# Side-chain swaps in a minibinder against a TonB-dependent receptor

The target is a TonB-dependent receptor from Thermococcus sp.

Target sequence: MGHSIHYKTNIVRWSGFRELVKRVAYGIGYEVEVEKNYLVLNPGHPLVEPLIIEKKGMGFAKTNLIEPHHSIYLLVLHSVAFFGSVELWED

Starting binder sequence: QKKLDNLSAEERREFIKSIKRKMSDAKRDIARRMREAIENGDDLGKVRKKLFDELVDALISIAKELMA

Structure prediction before any mutation:
């Protein structure tokens, strides 16, 4: 029993995307950590893994379909399309 | 176990469809407003900042709706 979101990103406008995620995280009460080549978005739920988005790379986050965090992760990942490319799949 | 599962799956498909529609609409609107700004000789830095702020606000609004 578990459900994960998988993603592959190539975020050309990385600086802009990092700023967007920081502002969204602040607006909704998520913790965020921004580094040179990745960021970590964390809702603080024990059954939802932090979302780790690399500037260029692949990753996954186990959400167990727990709302609203699962849907917010999808929202954030889809927003990558304004700053580069993203592929998403679930399971 | 899948989260709930026939009803939940239907609701998720509708939500994903809604997100994709909102993002597509936002992309078209941003493209149109950038094109207009170029034609009008507007300050592109200011226009880009405004559009960025609007995108942030829209994502926060959608996320807060999901949290309600």
């Amino acid at each position: 029993m578990g459900h994960s979101i998988h993603y592959k990103t190539n975020i050309v406008r990385w600086s802009g995307f990092r700023e967007l995620v920081k502002r969204v995280a602040y607006g909704i009460g998520y913790e965020v950590e921004v580094e040179k080549n990745y960021l970590v978005l964390n809702p603080g739920h024990p059954l939802v893994e932090p979302l780790i988005i690399e500037k260029k790379g692949m990753g996954f986050a186990k959400t167990n379909l727990i709302e609203p965090h699962h849907s917010i992760y999808l929202l954030v990942l889809h927003s990558v399309a304004f700053f580069g490319s993203v592929e998403l799949w679930e399971d | 176990q899948k989260k709930l599962d026939n009803l939940s799956a239907e609701e998720r498909r509708e939500f994903i469809k809604s997100i994709k529609r909102k993002m597509s609409d936002a992309k078209r609107d941003i493209a149109r407003r950038m094109r207009e700004a170029i034609e009008n000789g507007d300050d592109l830095g200011k226009v880009r900042k405004k559009l960025f702020d609007e995108l942030v606000d829209a994502l926060i609004s959608i996320a807060k709706e999901l949290m309600a």

Every structure and outcome here comes from computation, not from laboratory measurement.

## 1. K2N

Our calculations indicate that K2N is neutral toward complex formation. In the binder's N-terminal loop, Lys2 has no lasting partner, whereas Asn2 rests against target Glu67 and Pro68 and hydrogen-bonds to the Glu67 backbone. The added contacts bring no clear benefit, so the starting design remains the running best.

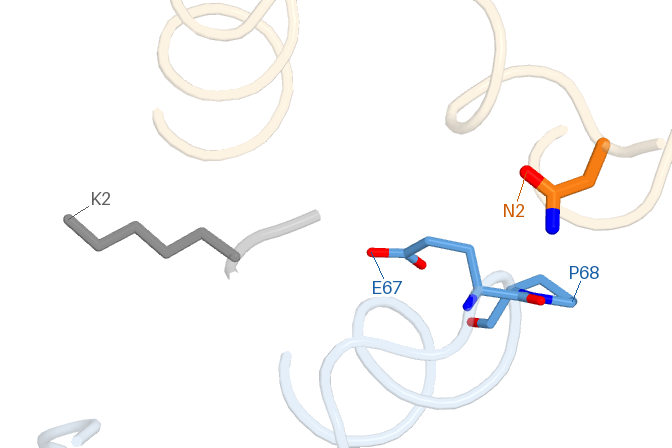
K2N beside target Glu67 and Pro68, with the old side chain overlaid in gray, the new one in orange and target residues in blue. These views use one predicted model apiece and draw its polar contacts as dashes; the text follows the consensus of the predictions, so the two can differ.

## 2. I19W+F52M

Compared with the running best, the binder carrying I19W+F52M shows essentially no change in predicted affinity. In the binder's first helix, Trp19 keeps isoleucine's contacts with target Leu75 and His78 and adds Leu74. In its second, Met52 holds target Leu20 and Phe83 but trades Glu19 and Arg23 for Gly16. The swaps may be harmless or may cancel; neither is kept.

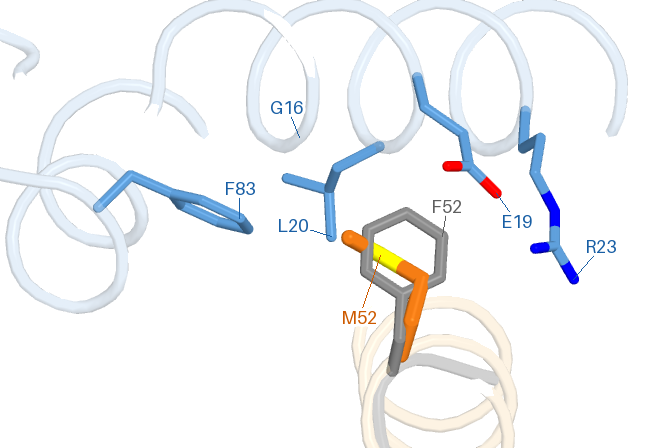
F52M among target Gly16, Glu19, Leu20, Arg23 and Phe83.

## 3. L59M

For the L59M variant, the computed strength of binding holds steady. Leu59, in the binder's second helix, meets a hydrophobic patch of target Leu20, Val24 and Leu75. The longer methionine also reaches Val76 and Ser79, but leucine apparently fills the site well enough, and it stays.

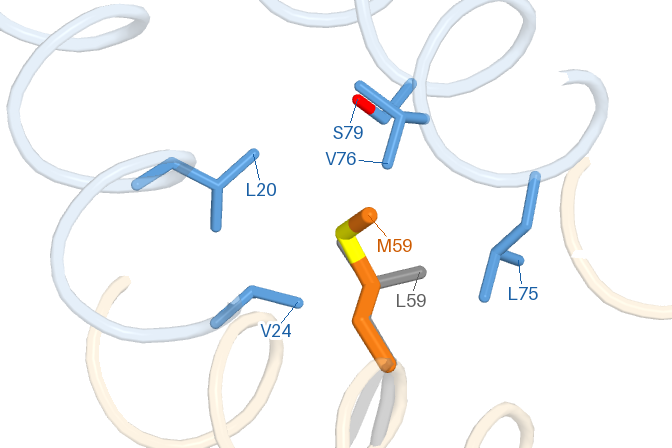
L59M with target Leu20, Val24, Leu75, Val76 and Ser79.

## 4. V56Y

The V56Y variant, modelled with the target, is seemingly a weaker binder. Val56, in the binder's second helix, lies against target Leu20 and Arg23. Tyrosine adds Glu19, Phe83 and a hydrogen bond to the Gly16 backbone. However, binder Phe52 and Leu55 both lose target Leu20, suggesting that the ring crowds out its neighbors. Valine is retained.

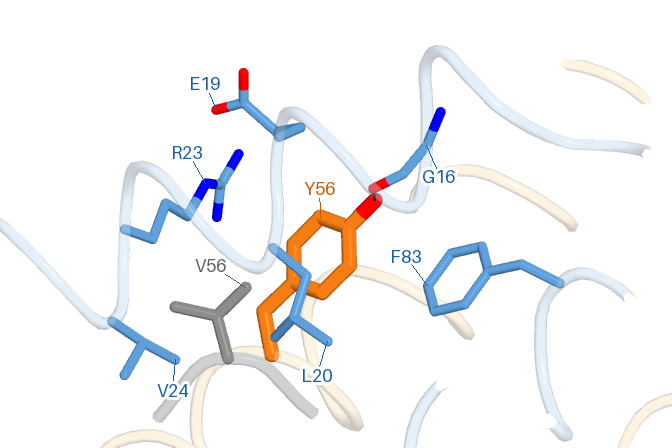
V56Y near target Gly16, Glu19, Leu20, Arg23 and Phe83.

## 5. V56A

With V56A, predicted binding is essentially unaffected. Binder Ala56 still touches target Arg23 but falls short of Leu20, while binder Ile60 picks up Arg23. This position seems to accept a smaller side chain more readily than a bulky one. The running best is unchanged.

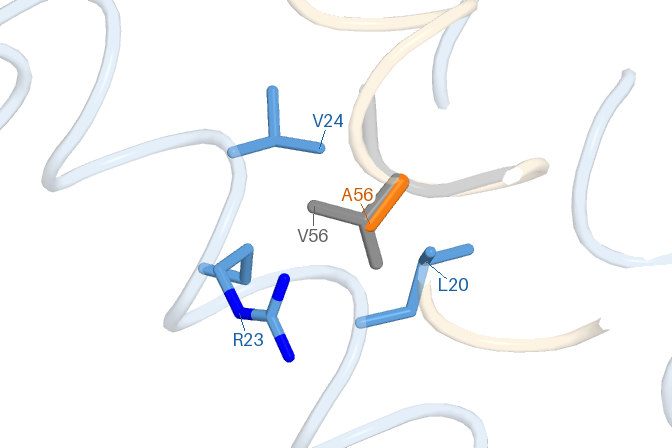
V56A facing target Leu20, Arg23 and Val24.

## 6. D53E

Our model suggests that D53E has little effect on recognition of the target. Asp53, in the binder's second helix, forms a salt bridge with target Arg23, and so does glutamate. The flexible arginine presumably accommodates either length of acid. Aspartate stays.

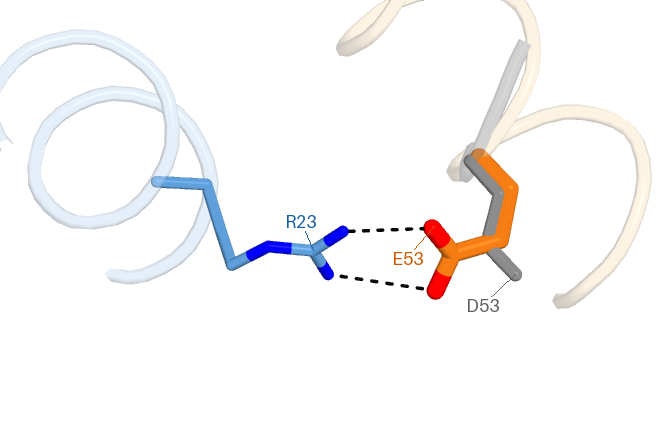
D53E opposite target Arg23.

## 7. D53P

Our calculations indicate that D53P disfavors complex formation. Binder Pro53 gives up the salt bridge to target Arg23 and finds no other stable partner. Proline also lacks the backbone hydrogen that helps hold a helix together, so both the lost pairing and helix strain may contribute. The swap is dropped.

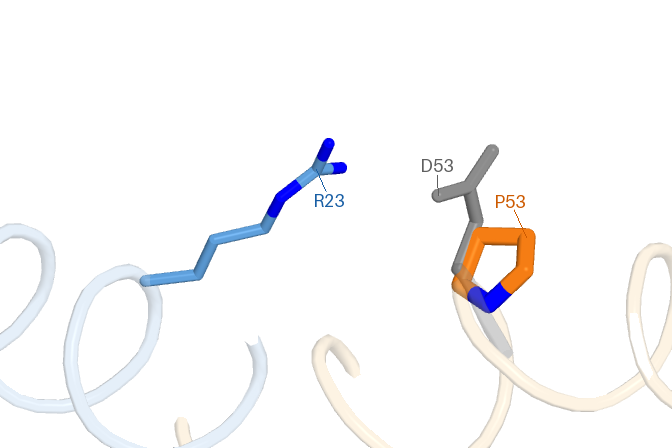
D53P with target Arg23.

## 8. Q1Y

Relative to the running best, the binder carrying Q1Y shows about the same predicted affinity. At the binder's N-terminal tip, neither glutamine nor tyrosine settles against the target, so the ring probably has nothing to act on. It is not carried forward.

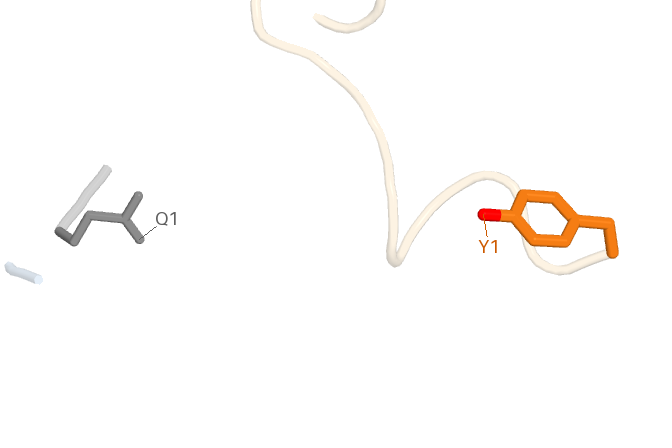
Q1Y with the old binder overlaid on the new pose and no target residue near enough to draw.

## 9. F15L

For the F15L variant, the computed strength of binding grows. Phe15, in the binder's first helix, rests on target Ser71, which leucine only grazes. Elsewhere, binder Leu4 gains target Glu67, and binder Met23 loses target Ser79. A smaller side chain may let the binder seat better, though the contacts alone do not explain the gain. This variant becomes the running best.

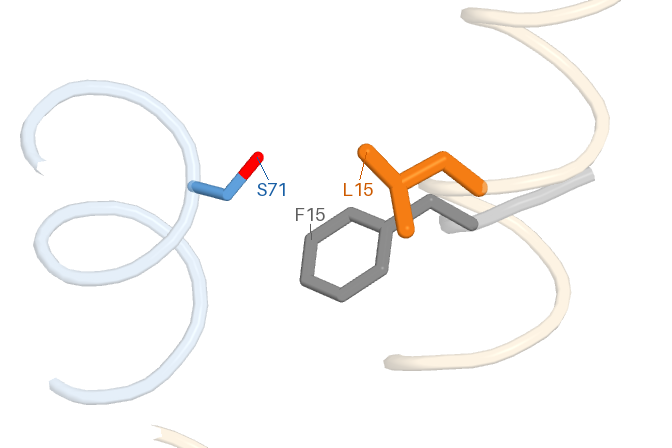
F15L next to target Ser71.

## 10. D53E+L55Y

The D53E+L55Y variant appears in the model to be a far weaker binder. Binder Glu53 preserves the bridge to target Arg23. In the binder's second helix, Leu55 nestles among target Leu20, Phe82 and Phe83; tyrosine exchanges Phe83 for Ser79, and binder Ala26 loses target Phe82. Since D53E alone is neutral in variant 6, L55Y is the likelier cause, perhaps because its hydroxyl suits this greasy site poorly. Both are discarded.

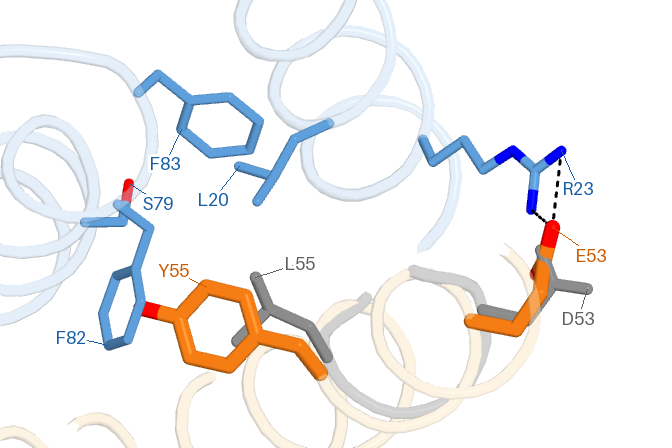
D53E+L55Y with target Leu20, Arg23, Ser79, Phe82 and Phe83.

## 11. V56W

With V56W, predicted binding suffers greatly. Binder Trp56 extends beyond valine's partners, target Leu20 and Arg23, to Gly16 and Glu19. Meanwhile, binder Phe52 loses target Glu19, Leu20 and Arg23, and binder Arg48 comes close to the like-charged target Arg13. As with tyrosine, a large ring here seems to displace a useful neighbor. Valine stays.

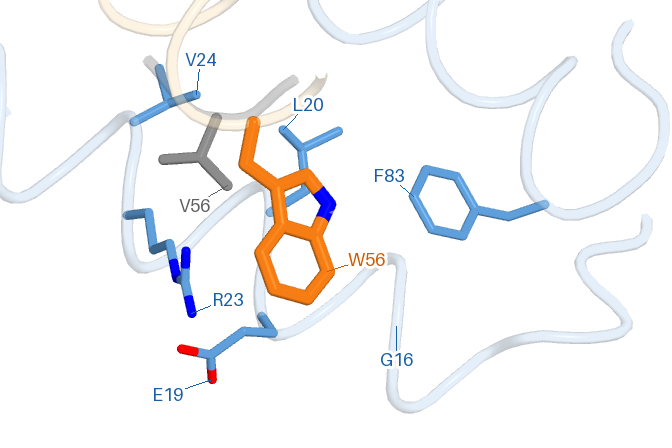
V56W among target Gly16, Glu19, Leu20 and Arg23.

## 12. L55M+V56I

Our model suggests that L55M+V56I hinders recognition of the target. Both binder positions keep their target partners: Leu20, Phe82 and Phe83 for Met55, and Leu20 and Arg23 for Ile56. Binder Phe52, however, shifts from target Arg23 toward Gly16. The cluster may be sensitive to shape, but neither swap can be singled out, and neither is kept.

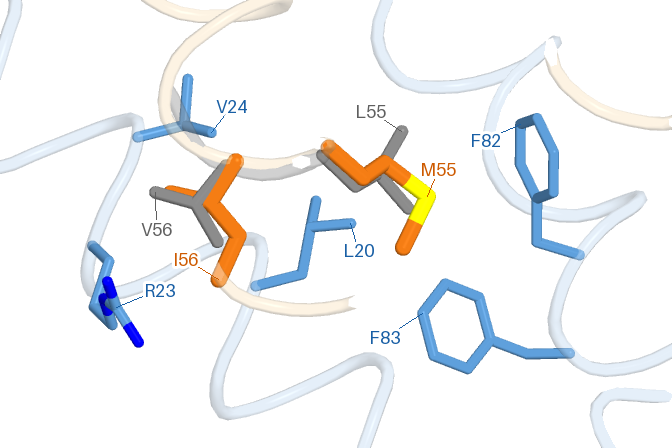
L55M+V56I against target Leu20, Arg23, Val24, Phe82 and Phe83.

## 13. F52H+L66I

Our calculations indicate that F52H+L66I is roughly neutral toward complex formation. Binder His52 keeps target Leu20 and Phe83, trades Arg23 for Gly16 and hydrogen-bonds to Glu19. Near the end of the binder's second helix, Ile66 adds target Pro68 and Ile72 to leucine's contact with Ser71. A polar ring seems tolerable at 52, at least in this pairing. The running best stands.

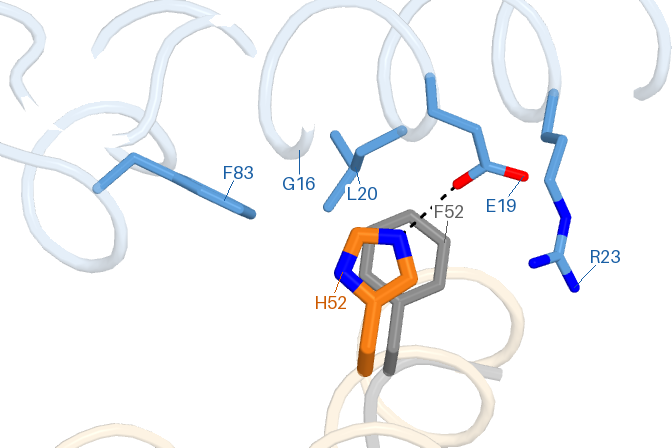
F52H with target Gly16, Glu19, Leu20, Arg23 and Phe83.

## 14. L4M+R12F

Compared with the running best, the binder carrying L4M+R12F shows a loss of predicted affinity. In the binder's loop, Met4 lets go of target Glu67. In its first helix, Phe12 touches target Leu65 and Glu67 but cannot replace arginine's salt bridge to the latter. Losing that charge pair is a plausible cause, although neither swap is tested alone. Both are dropped.

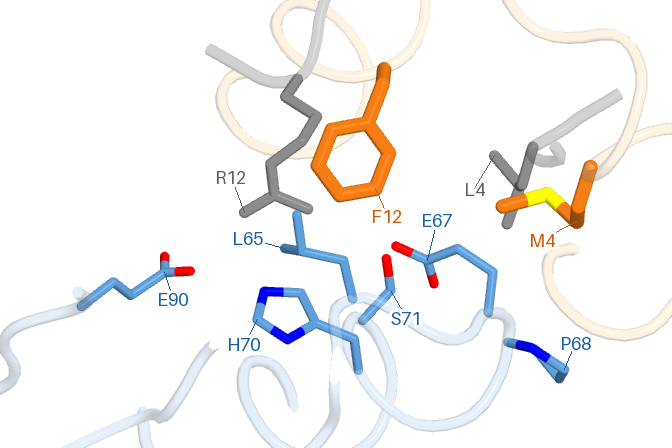
L4M+R12F near target Leu65, Glu67 and Pro68.

## 15. L4R+D53Y

For the L4R+D53Y variant, the modelled strength of binding persists. Binder position 4 moves from target Glu67 to Pro68, while binder Leu7 takes up Glu67. Binder Tyr53 lies against target Arg23 and hydrogen-bonds to it, which may compensate for the missing salt bridge. Neither swap is adopted.

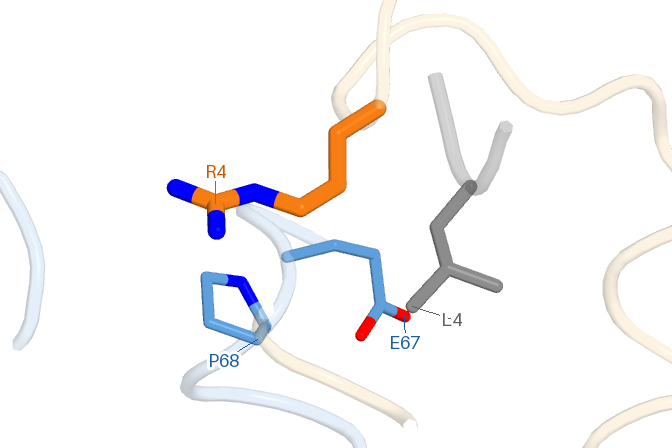
L4R beside target Glu67 and Pro68.

## 16. K2N

The K2N variant, now modelled on the binder carrying F15L, is seemingly a stronger binder. Unlike the unengaged lysine, binder Asn2 lies against target Glu67 and Pro68, and binder Asp5 gains a hydrogen bond to the Glu67 backbone. The same swap is neutral in variant 1, so the value of anchoring this loop may depend on the surrounding sequence. K2N joins F15L in the running best.

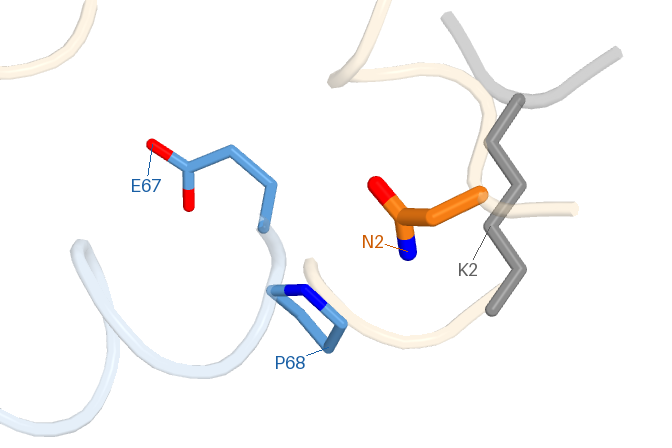
K2N with target Glu67 and Pro68.

## 17. L55F

With L55F, predicted binding is about the same. Binder Phe55 keeps target Leu20 and Phe82 and exchanges Phe83 for Ser79. Tyrosine has these same partners in variant 10, which supports the inference that its hydroxyl, more than its ring, is the trouble. Leucine remains in place.

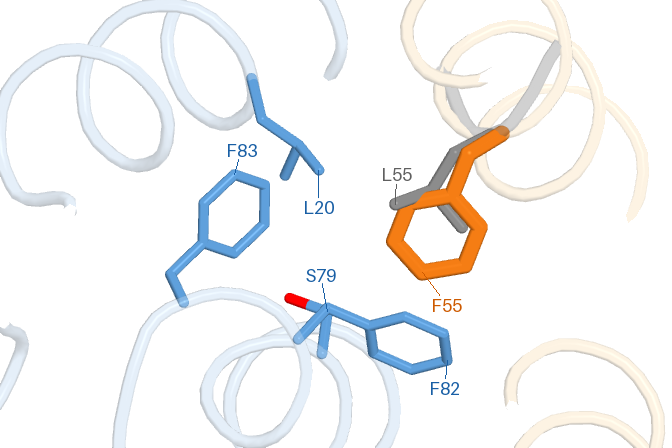
L55F among target Leu20, Ser79, Phe82 and Phe83.

## 18. F52A

Our model suggests that F52A hinders recognition of the target. Binder Phe52 spans target Gly16, Glu19, Leu20, Arg23 and Phe83, and alanine holds none of them. Binder Leu55 also loses target Phe83. Given that methionine and histidine are tolerated in paired swaps, the position probably needs enough reach to cover target Leu20 and Phe83. Phenylalanine is retained.

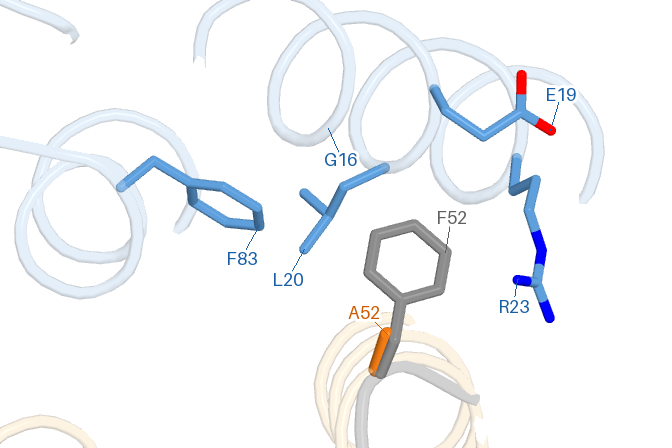
F52A facing target Gly16, Glu19, Leu20, Arg23 and Phe83.

## 19. I16A+I19L

Our calculations indicate that I16A+I19L favors complex formation. In the binder's first helix, Ile16 presses on target Leu74, whereas alanine merely brushes Leu74 and Glu90. Binder Leu19 keeps target Ser71 but releases Leu75, and binder Arg12 gains a hydrogen bond to the backbone of target Leu65.

The sparser packing does not explain the gain. Alanine and leucine suit helices better than isoleucine does, which may help, but the two effects cannot be separated. Both swaps enter the running best.

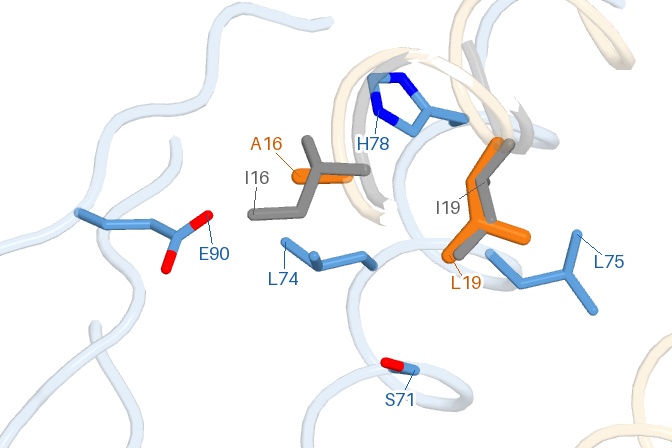
I16A+I19L with target Ser71, Leu74, Leu75, His78 and Glu90.

## What this target wants from a binder

The best design overall carries K2N+F15L+I16A+I19L and is predicted, with a confidently modelled interface, to bind far better than the start.

Final binder sequence: QNKLDNLSAEERRELAKSLKRKMSDAKRDIARRMREAIENGDDLGKVRKKLFDELVDALISIAKELMA

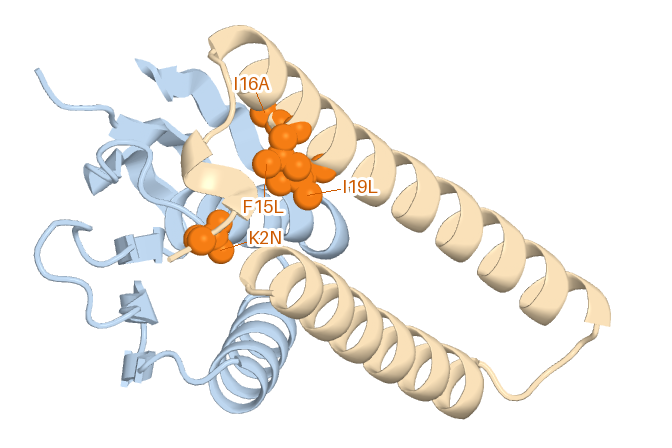
The whole final complex, with the target in pale blue, the binder in pale orange and the side chains of K2N+F15L+I16A+I19L as orange spheres.

The predictions favor a hydrophobic face on the binder's second helix. Positions 52, 55, 56 and 59 surround target Leu20 and together reach Val24, Leu75, Phe82 and Phe83. They suit a large side chain at 52, leucine or phenylalanine at 55, valine or alanine at 56, and leucine or methionine at 59. Binder position 53 does well with a partner for target Arg23, either an acid or possibly tyrosine. Binder Ala26, Lys27 and Ile30 also cover target Phe82, and binder Ala63 and Met67 meet target Ile28 and Ile72, though these positions are untested.

Toward the binder's N-terminus, the predictions favor Leu15 and the pairing of Ala16 with Leu19, despite their light contact. Binder Asn2, Leu4, Asp5 and Arg12 gather around target Glu67, with the arginine supplying the opposite charge.

In the binder, the predictions argue against large rings at 56, alanine at 52, proline at 53 and probably tyrosine at 55, as well as the pairs L55M+V56I and L4M+R12F. They favor side chains that fit alongside their neighbors over those that simply touch more of the target.